Mutating a helical minibinder against a DUF1877 domain-containing protein

Target sequence: MTYEYFGAPDRATAARVPPLIDPTDTVERPTNSYVSIVKPETVSAMVLSLLGDTPPDATPPLELVVLHPAHAVMQLPPMLMDVLRNATEEELGAAAFIWSTFPDRRVPRDAYLLYRMLHDWTKFARDLHHAGHQLYCLMHS

Starting binder sequence: NEENKELLRFLRRVLRVAVKIVQKSGGYYSDESLKKFEKLKKKVEKFISKKDQSNEEKARELIKELAEFVRSIFSQ

Predicted starting complex, target first:
Amino acid sequence: MTYEYFGAPDRATAARVPPLIDPTDTVERPTNSYVSIVKPETVSAMVLSLLGDTPPDATPPLELVVLHPAHAVMQLPPMLMDVLRNATEEELGAAAFIWSTFPDRRVPRDAYLLYRMLHDWTKFARDLHHAGHQLYCLMHS
Amino acid sequence: NEENKELLRFLRRVLRVAVKIVQKSGGYYSDESLKKFEKLKKKVEKFISKKDQSNEEKARELIKELAEFVRSIFSQ
Repeated sequence: MTYEYFGAPDRATAARVPPLIDPTDTVERPTNSYVSIVKPETVSAMVLSLLGDTPPDATPPLELVVLHPAHAVMQLPPMLMDVLRNATEEELGAAAFIWSTFPDRRVPRDAYLLYRMLHDWTKFARDLHHAGHQLYCLMHS
Repeated sequence: NEENKELLRFLRRVLRVAVKIVQKSGGYYSDESLKKFEKLKKKVEKFISKKDQSNEEKARELIKELAEFVRSIFSQ
């Protein structure tokens, strides 16, 4: 399953974003989007637990924005972007290392690759913040 | 180059995290595990002190050894 992360100013705008058939077709959209194999529940739980002070059982749930037969749009917790925006290089390194020790077949097990991925997420979070956007995920069925 | 420098900085961070885990965790109680970690720590410190900055493969292997050690103490 492929996950399309994007920013939008509100839920109504996010609900109107069409699914990406070709990732290059959506470059004309709001400032930032990208495709990942990491599901939004995993991103939210791992980032909030490893970089934030949120225990895994206190992770805010994703919120359903719209459900269609072929795809859904979910909103990620707003605090996720704050945690990512404020993470230091030291914290990213520590989080990536700890994450690499967990058994998960759909995430790179190499700590340095996880560190590079988290670094990309921090840049994405800053770009969304500057645009006044919140984080959403389009999920194909 | 810049990628090797970034990788060495990351290796230093990883070593610091592993040291803190050993100081706080149950791995501290096993004499055998502590001796194994001290050998690994010295191996990483020796690699970091070298001036040869082109050995990316070795740096990545040391990161994996540190991760495997941490996994081993968590699964005991």

The site comprised two helical stretches of the target, Glu90 to Thr101 and Ala111 to His119, along with loop residue Arg109. The binder's first helix lay against Glu90, Phe97, Tyr112 and Tyr115, while its third reached Phe97, Ser100, Thr101, Asp110 and Tyr112. Below, residues numbered up to 76 belong to the binder and higher ones to the target. Nothing was measured: all structures and effects on binding were computed. Each variant was compared with the parent sequence, the best design up to that point.

1. Mutating glutamate 6 to alanine and arginine 60 to aspartate was predicted to destabilize the complex severely. Glu6 had hydrogen-bonded to Tyr112 and lain against Tyr115, while Arg60 had formed a salt bridge with Asp110. The variant could not be placed reliably; the lost hydrogen bond and an acid facing Asp110 may both have contributed.

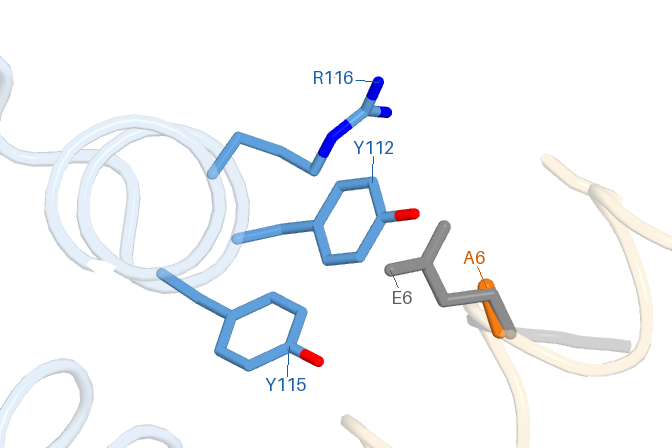
Glutamate 6 to alanine, overlaid on the parent pose near Tyr112, Tyr115 and Arg116, with the old side chain gray, the new one orange and target residues blue. In every panel, a dashed line is a polar contact in that particular model; only those that persist from model to model count as bonds in the text.

2. Alanine 67 to lysine, with arginine 71 to isoleucine, was predicted to stabilize the complex. Ala67 had touched Phe97; the longer lysine rested on Ser100 and hydrogen-bonded to the Arg109 backbone. Ile71 kept the Thr101 contact and gave up a hydrogen bond to the Ser100 backbone, but removed a positive charge near Arg109. Either change may have helped, although Arg60 slipped off Tyr112. This variant became the parent sequence.

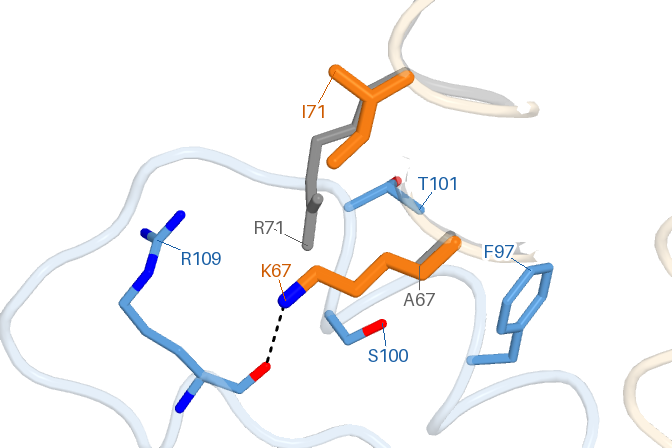
Alanine 67 to lysine and arginine 71 to isoleucine, beside Phe97, Ser100, Thr101 and Arg109.

3. Lysine 67 to tryptophan and isoleucine 71 to histidine brought a large predicted destabilization, with no dependable binding mode. A rigid indole probably could not reproduce lysine's reach to the Arg109 backbone, and histidine put a polar ring where isoleucine had met Thr101.

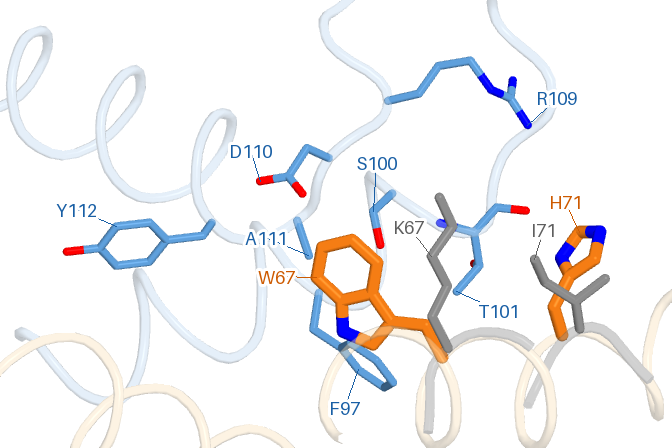
Lysine 67 to tryptophan and isoleucine 71 to histidine, overlaid on the parent pose near Ser100, Thr101 and Arg109.

4. Combining valine 17 to tryptophan with isoleucine 71 to histidine was predicted to be strongly destabilizing. Val17 had nestled against Ala94, Phe97 and Ile98, where tryptophan may have been too large. The model found no convincing arrangement, and His71 could equally have been responsible.

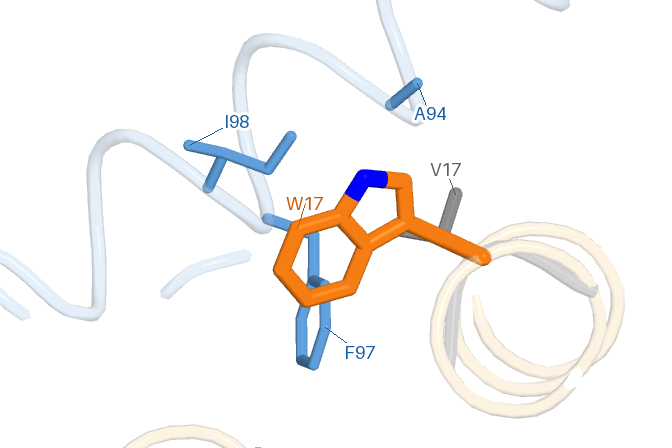
Valine 17 to tryptophan, overlaid on the parent pose against Ala94, Phe97 and Ile98.

5. With glutamate 3 to asparagine and isoleucine 71 to leucine, predicted stability fell sharply. Glu3 had only grazed Tyr112 and Arg116; asparagine still brushed Tyr112, and leucine still lay on Thr101. Such small contact changes did not explain the loss.

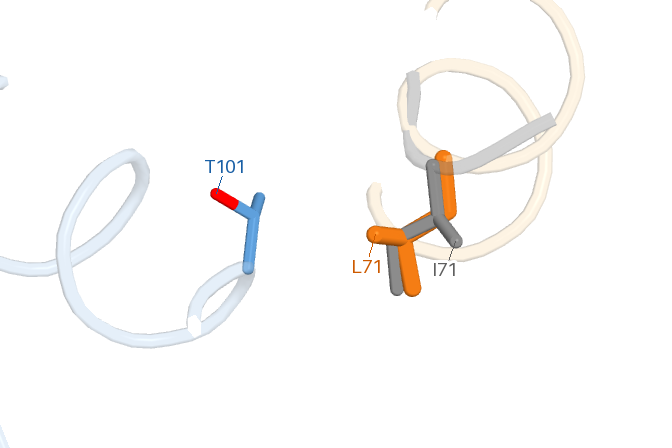
Isoleucine 71 to leucine, next to Thr101.

6. Leucine 7 to valine, together with lysine 67 to glycine, was predicted to destabilize the complex greatly, and the binder's position became uncertain. Valine shortened the side chain that had met Tyr112. Glycine removed the one reaching Ser100 and Arg109, and may also have loosened the third helix.

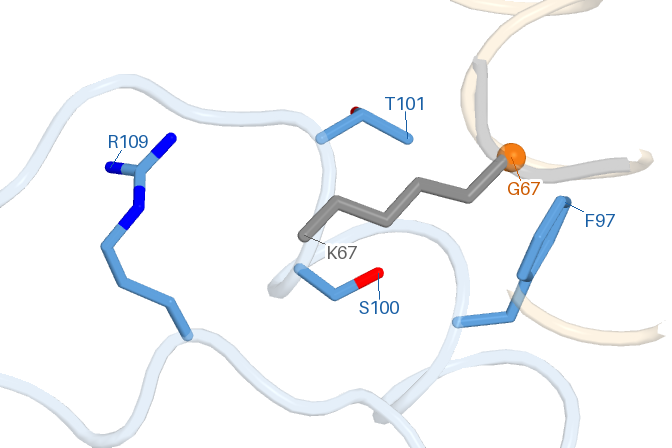
Lysine 67 to glycine, overlaid on the parent pose near Ser100 and Arg109.

7. Phenylalanine 10 to valine, on its own, was predicted to be severely destabilizing. The ring had lain across Gly93, Ala111, Tyr112 and Tyr115, occupying room that glycine's lack of a side chain leaves open. No reliable complex emerged, presumably because valine could not fill that space.

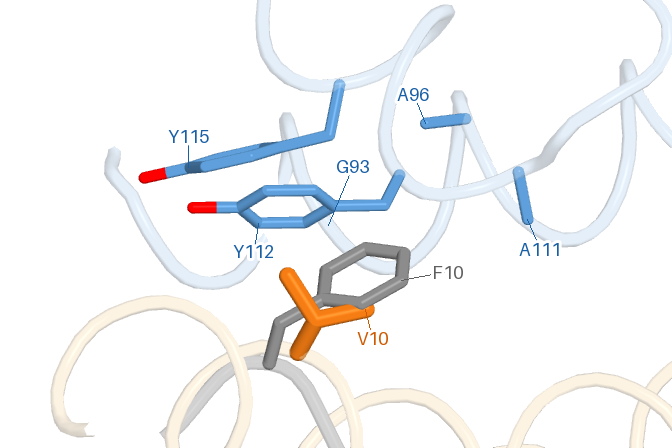
Phenylalanine 10 to valine, overlaid on the parent pose among Gly93, Ala111, Tyr112 and Tyr115.

8. Changing leucine 7 to methionine and isoleucine 71 to asparagine was predicted to destabilize the complex substantially. Both kept their partners, Tyr112 and Thr101 respectively, so the contacts offered no clear explanation. Asparagine may have been a poorer match for the threonine methyl group.

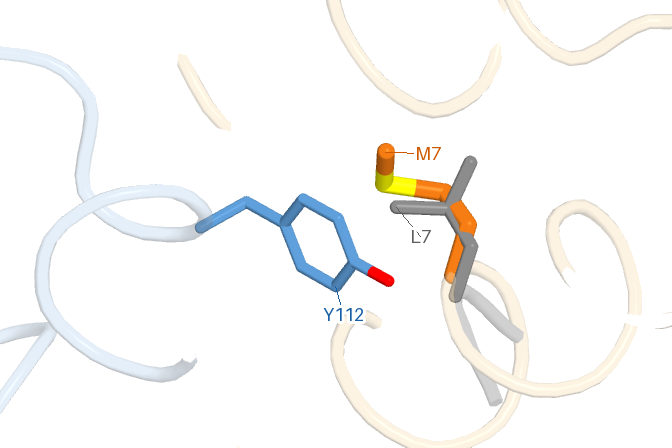
Leucine 7 to methionine, against Tyr112.

9. Leucine 7 to methionine, this time with arginine 60 to lysine, was predicted to destabilize the complex. Methionine again lay on Tyr112, whereas lysine lost arginine's glancing contacts with Asp110 and Tyr112. The penalty was milder than in the previous variant, suggesting that Asn71 had cost more than Lys60.

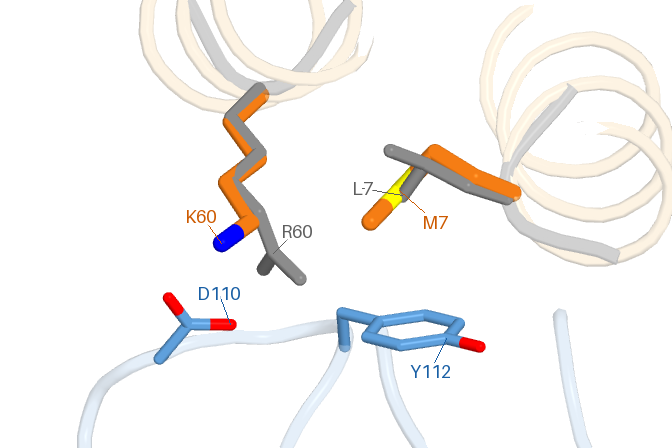
Leucine 7 to methionine and arginine 60 to lysine, near Asp110 and Tyr112.

10. The single mutation of leucine 66 to alanine caused a steep drop in predicted stability. Leucine had leaned on Phe97, and without it the model could not settle on a complex. In this parent sequence, the smaller side chain may have left too little nonpolar contact around that ring.

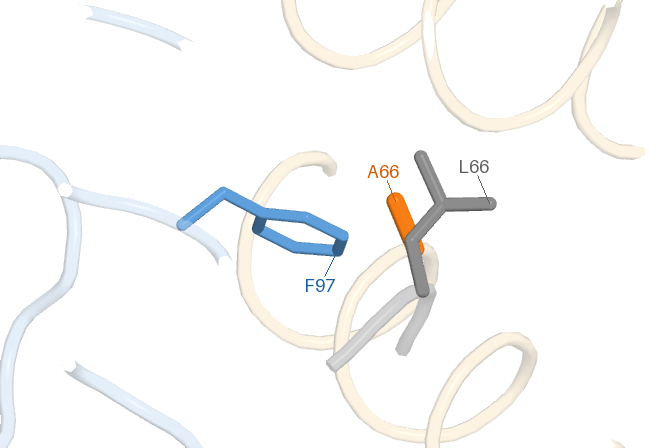
Leucine 66 to alanine, beside Phe97.

11. Phenylalanine 10 to tryptophan, paired with isoleucine 63 to threonine, was predicted to destabilize the complex heavily, leaving no trustworthy pose. The larger ring may have overfilled the space between Gly93 and the tyrosines, while threonine added polarity where Ile63 had skimmed Phe97 and Ala111.

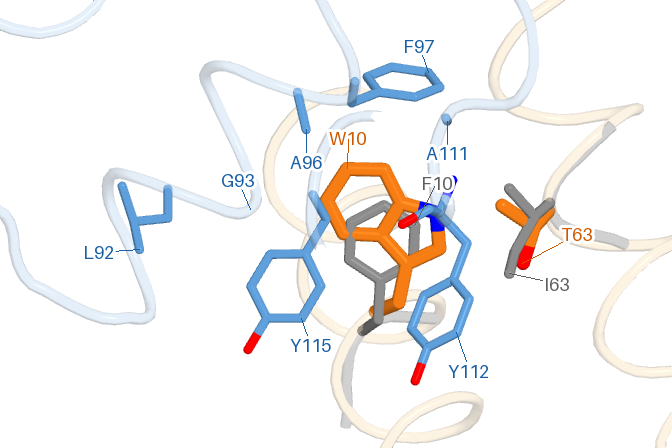
Phenylalanine 10 to tryptophan and isoleucine 63 to threonine, overlaid on the parent pose near Gly93, Phe97, Ala111, Tyr112 and Tyr115.

12. For arginine 16 to leucine with isoleucine 63 to leucine, the prediction was a less stable complex. Neither leucine kept in steady touch with the target, although Phe10 gained Ala96. Losing the salt bridge between Arg16 and Glu90 seemed the likelier cause, since Ile63's contacts had been marginal.

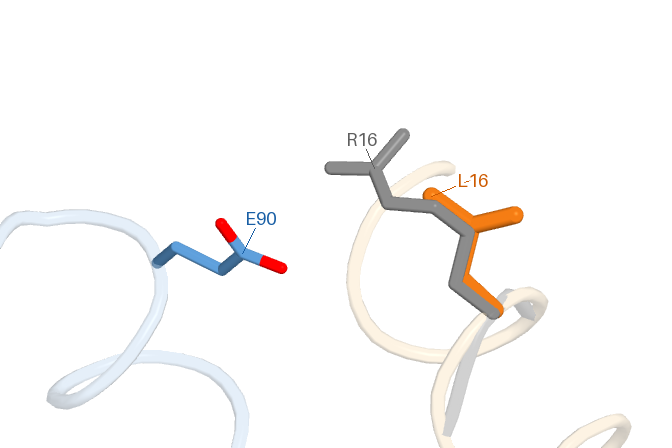
Arginine 16 to leucine, near Glu90.

13. Valine 14 to serine and leucine 66 to phenylalanine were together predicted to be highly destabilizing. Both original side chains had rested on Phe97. The variant could not be positioned with confidence, perhaps because serine was too polar there or the added ring crowded it.

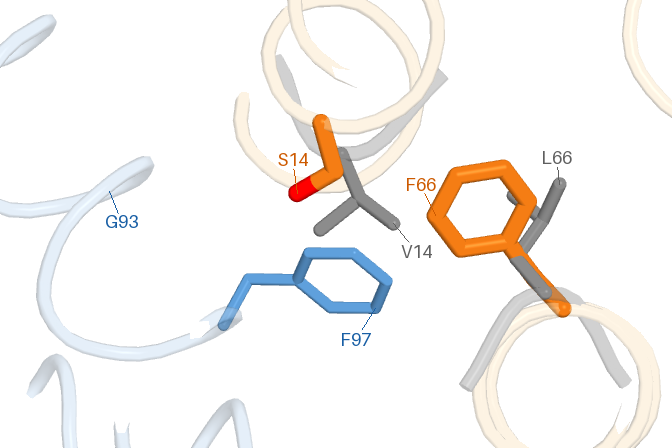
Valine 14 to serine and leucine 66 to phenylalanine, overlaid on the parent pose near Gly93 and Phe97.

14. Lysine 67 to arginine was predicted to stabilize the complex. Lysine had hydrogen-bonded to the Arg109 backbone; the guanidinium group, with more donors, also engaged the Ser100 backbone, and the side chain lay against both residues. This apparently outweighed the nearby positive charge of Arg109. Elsewhere, Glu6 gained a salt bridge to Arg116. The mutation was carried into the parent sequence.

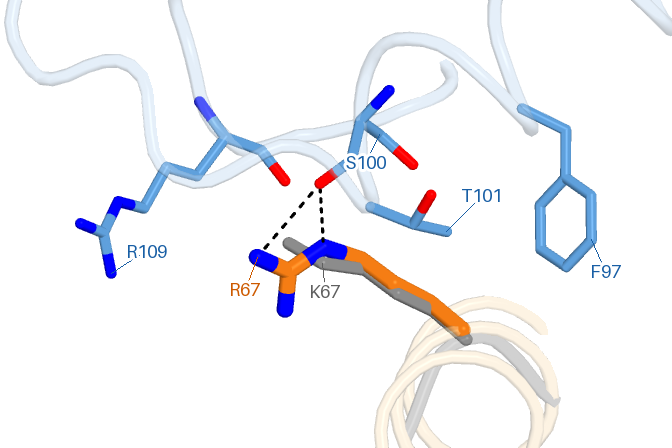
Lysine 67 to arginine, beside Phe97, Ser100, Thr101 and Arg109.

15. Mutating lysine 5 to glutamate and arginine 13 to threonine was predicted to make the complex more stable. Position 5 had no lasting target contact either way. Arg13 had lain along Glu89 and Glu90, whereas the compact threonine settled against Glu90, Gly93 and Ala94, and Phe10 picked up Ala96. A closer fit of the helices was plausible, though neither mutation was tested alone. Both joined the parent sequence.

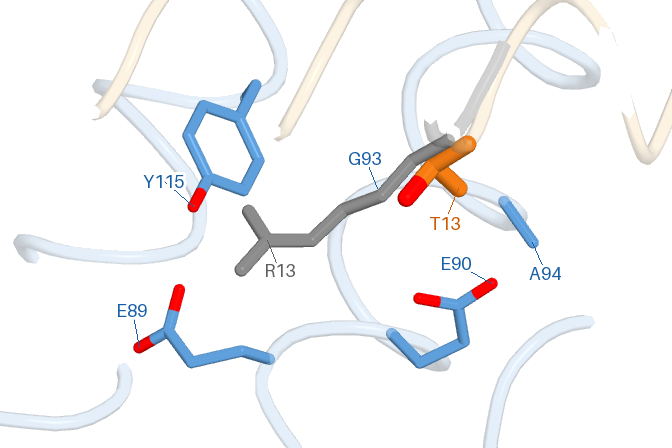
Arginine 13 to threonine, near Glu89, Glu90, Gly93 and Ala94.

16. Arginine 16 to lysine, with leucine 66 to alanine, left predicted stability essentially unchanged. Lysine preserved the Glu90 salt bridge and alanine still touched Phe97, while Phe10 lost Ala96. Ala66 had been very costly in variant 10; the intervening mutations or Lys16 may have compensated. The parent sequence was retained.

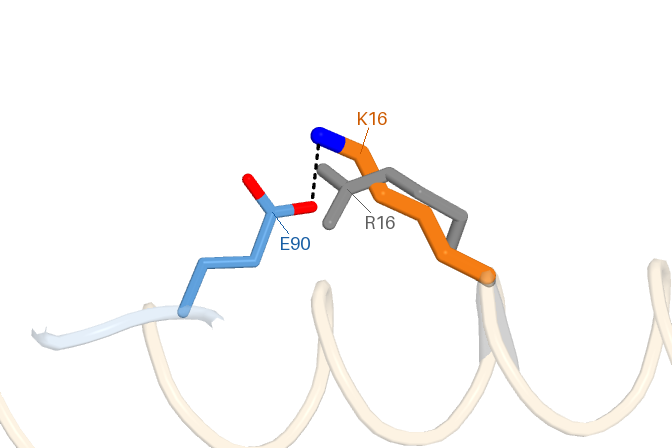
Arginine 16 to lysine, facing Glu90.

17. Phenylalanine 10 to glycine was predicted to destabilize the complex drastically, and no credible binding mode remained. Glycine removed the ring spanning Gly93, Ala96, Ala111, Tyr112 and Tyr115, probably leaving a cavity and a more flexible helix.

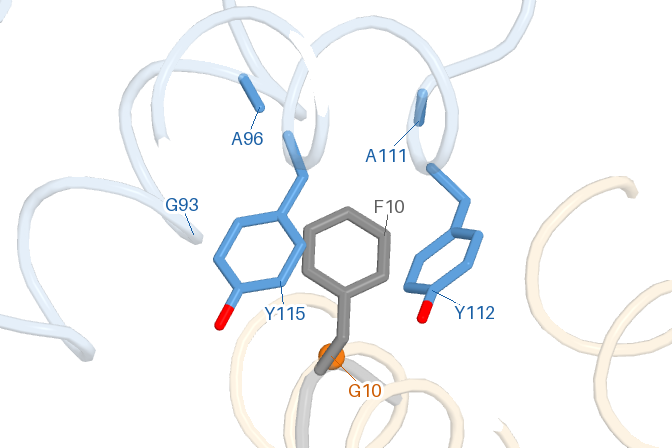
Phenylalanine 10 to glycine, overlaid on the parent pose among Gly93, Ala96, Ala111, Tyr112 and Tyr115.

18. Leucine 7 to tryptophan plus leucine 66 to tryptophan gave a large predicted destabilization. The leucines had fitted against Tyr112 and Phe97 respectively. The variant had no well-defined placement, and either indole may have been too bulky.

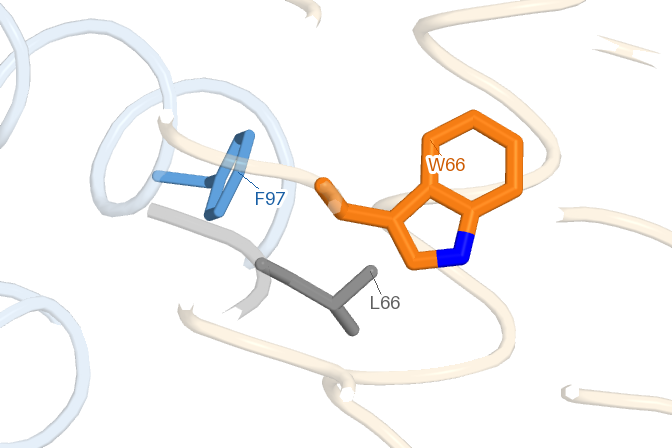
Leucine 66 to tryptophan, beside Phe97.

The best design was variant 15, carrying Glu5, Thr13, Arg67 and Ile71. It was predicted to form a far more stable complex than the starting binder, with a confidently modelled interface.

Final binder sequence: NEENEELLRFLRTVLRVAVKIVQKSGGYYSDESLKKFEKLKKKVEKFISKKDQSNEEKARELIKELREFVISIFSQ

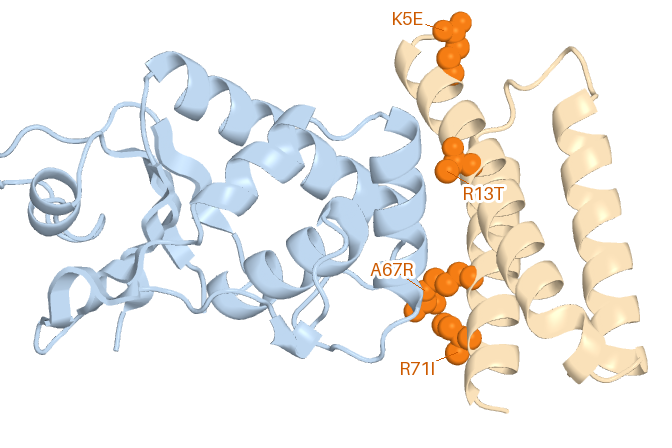
The final complex, with the target pale blue, the binder pale orange and side chains that differ from the start as orange spheres.

The predictions favored a nonpolar center, with binder Phe10 between target Gly93, Tyr112 and Tyr115, Leu7 on Tyr112, and modest aliphatic side chains at 14, 17, 66 and 70 around Phe97. Position 70 was never varied, and 66 tolerated alanine in only one background. At the edges they favored arginine at 67 for the Ser100 and Arg109 backbones, isoleucine at 71 on Thr101, compact threonine at 13, a positive charge at 16 for Glu90, and glutamate at 6 for Tyr112 and Arg116. Apart from Phe10 and Arg67, these preferences came mostly from paired mutations and were less certain. The changes to avoid were shrinking Phe10, crowding the interface with tryptophan and removing the charged partners of the target's edge residues.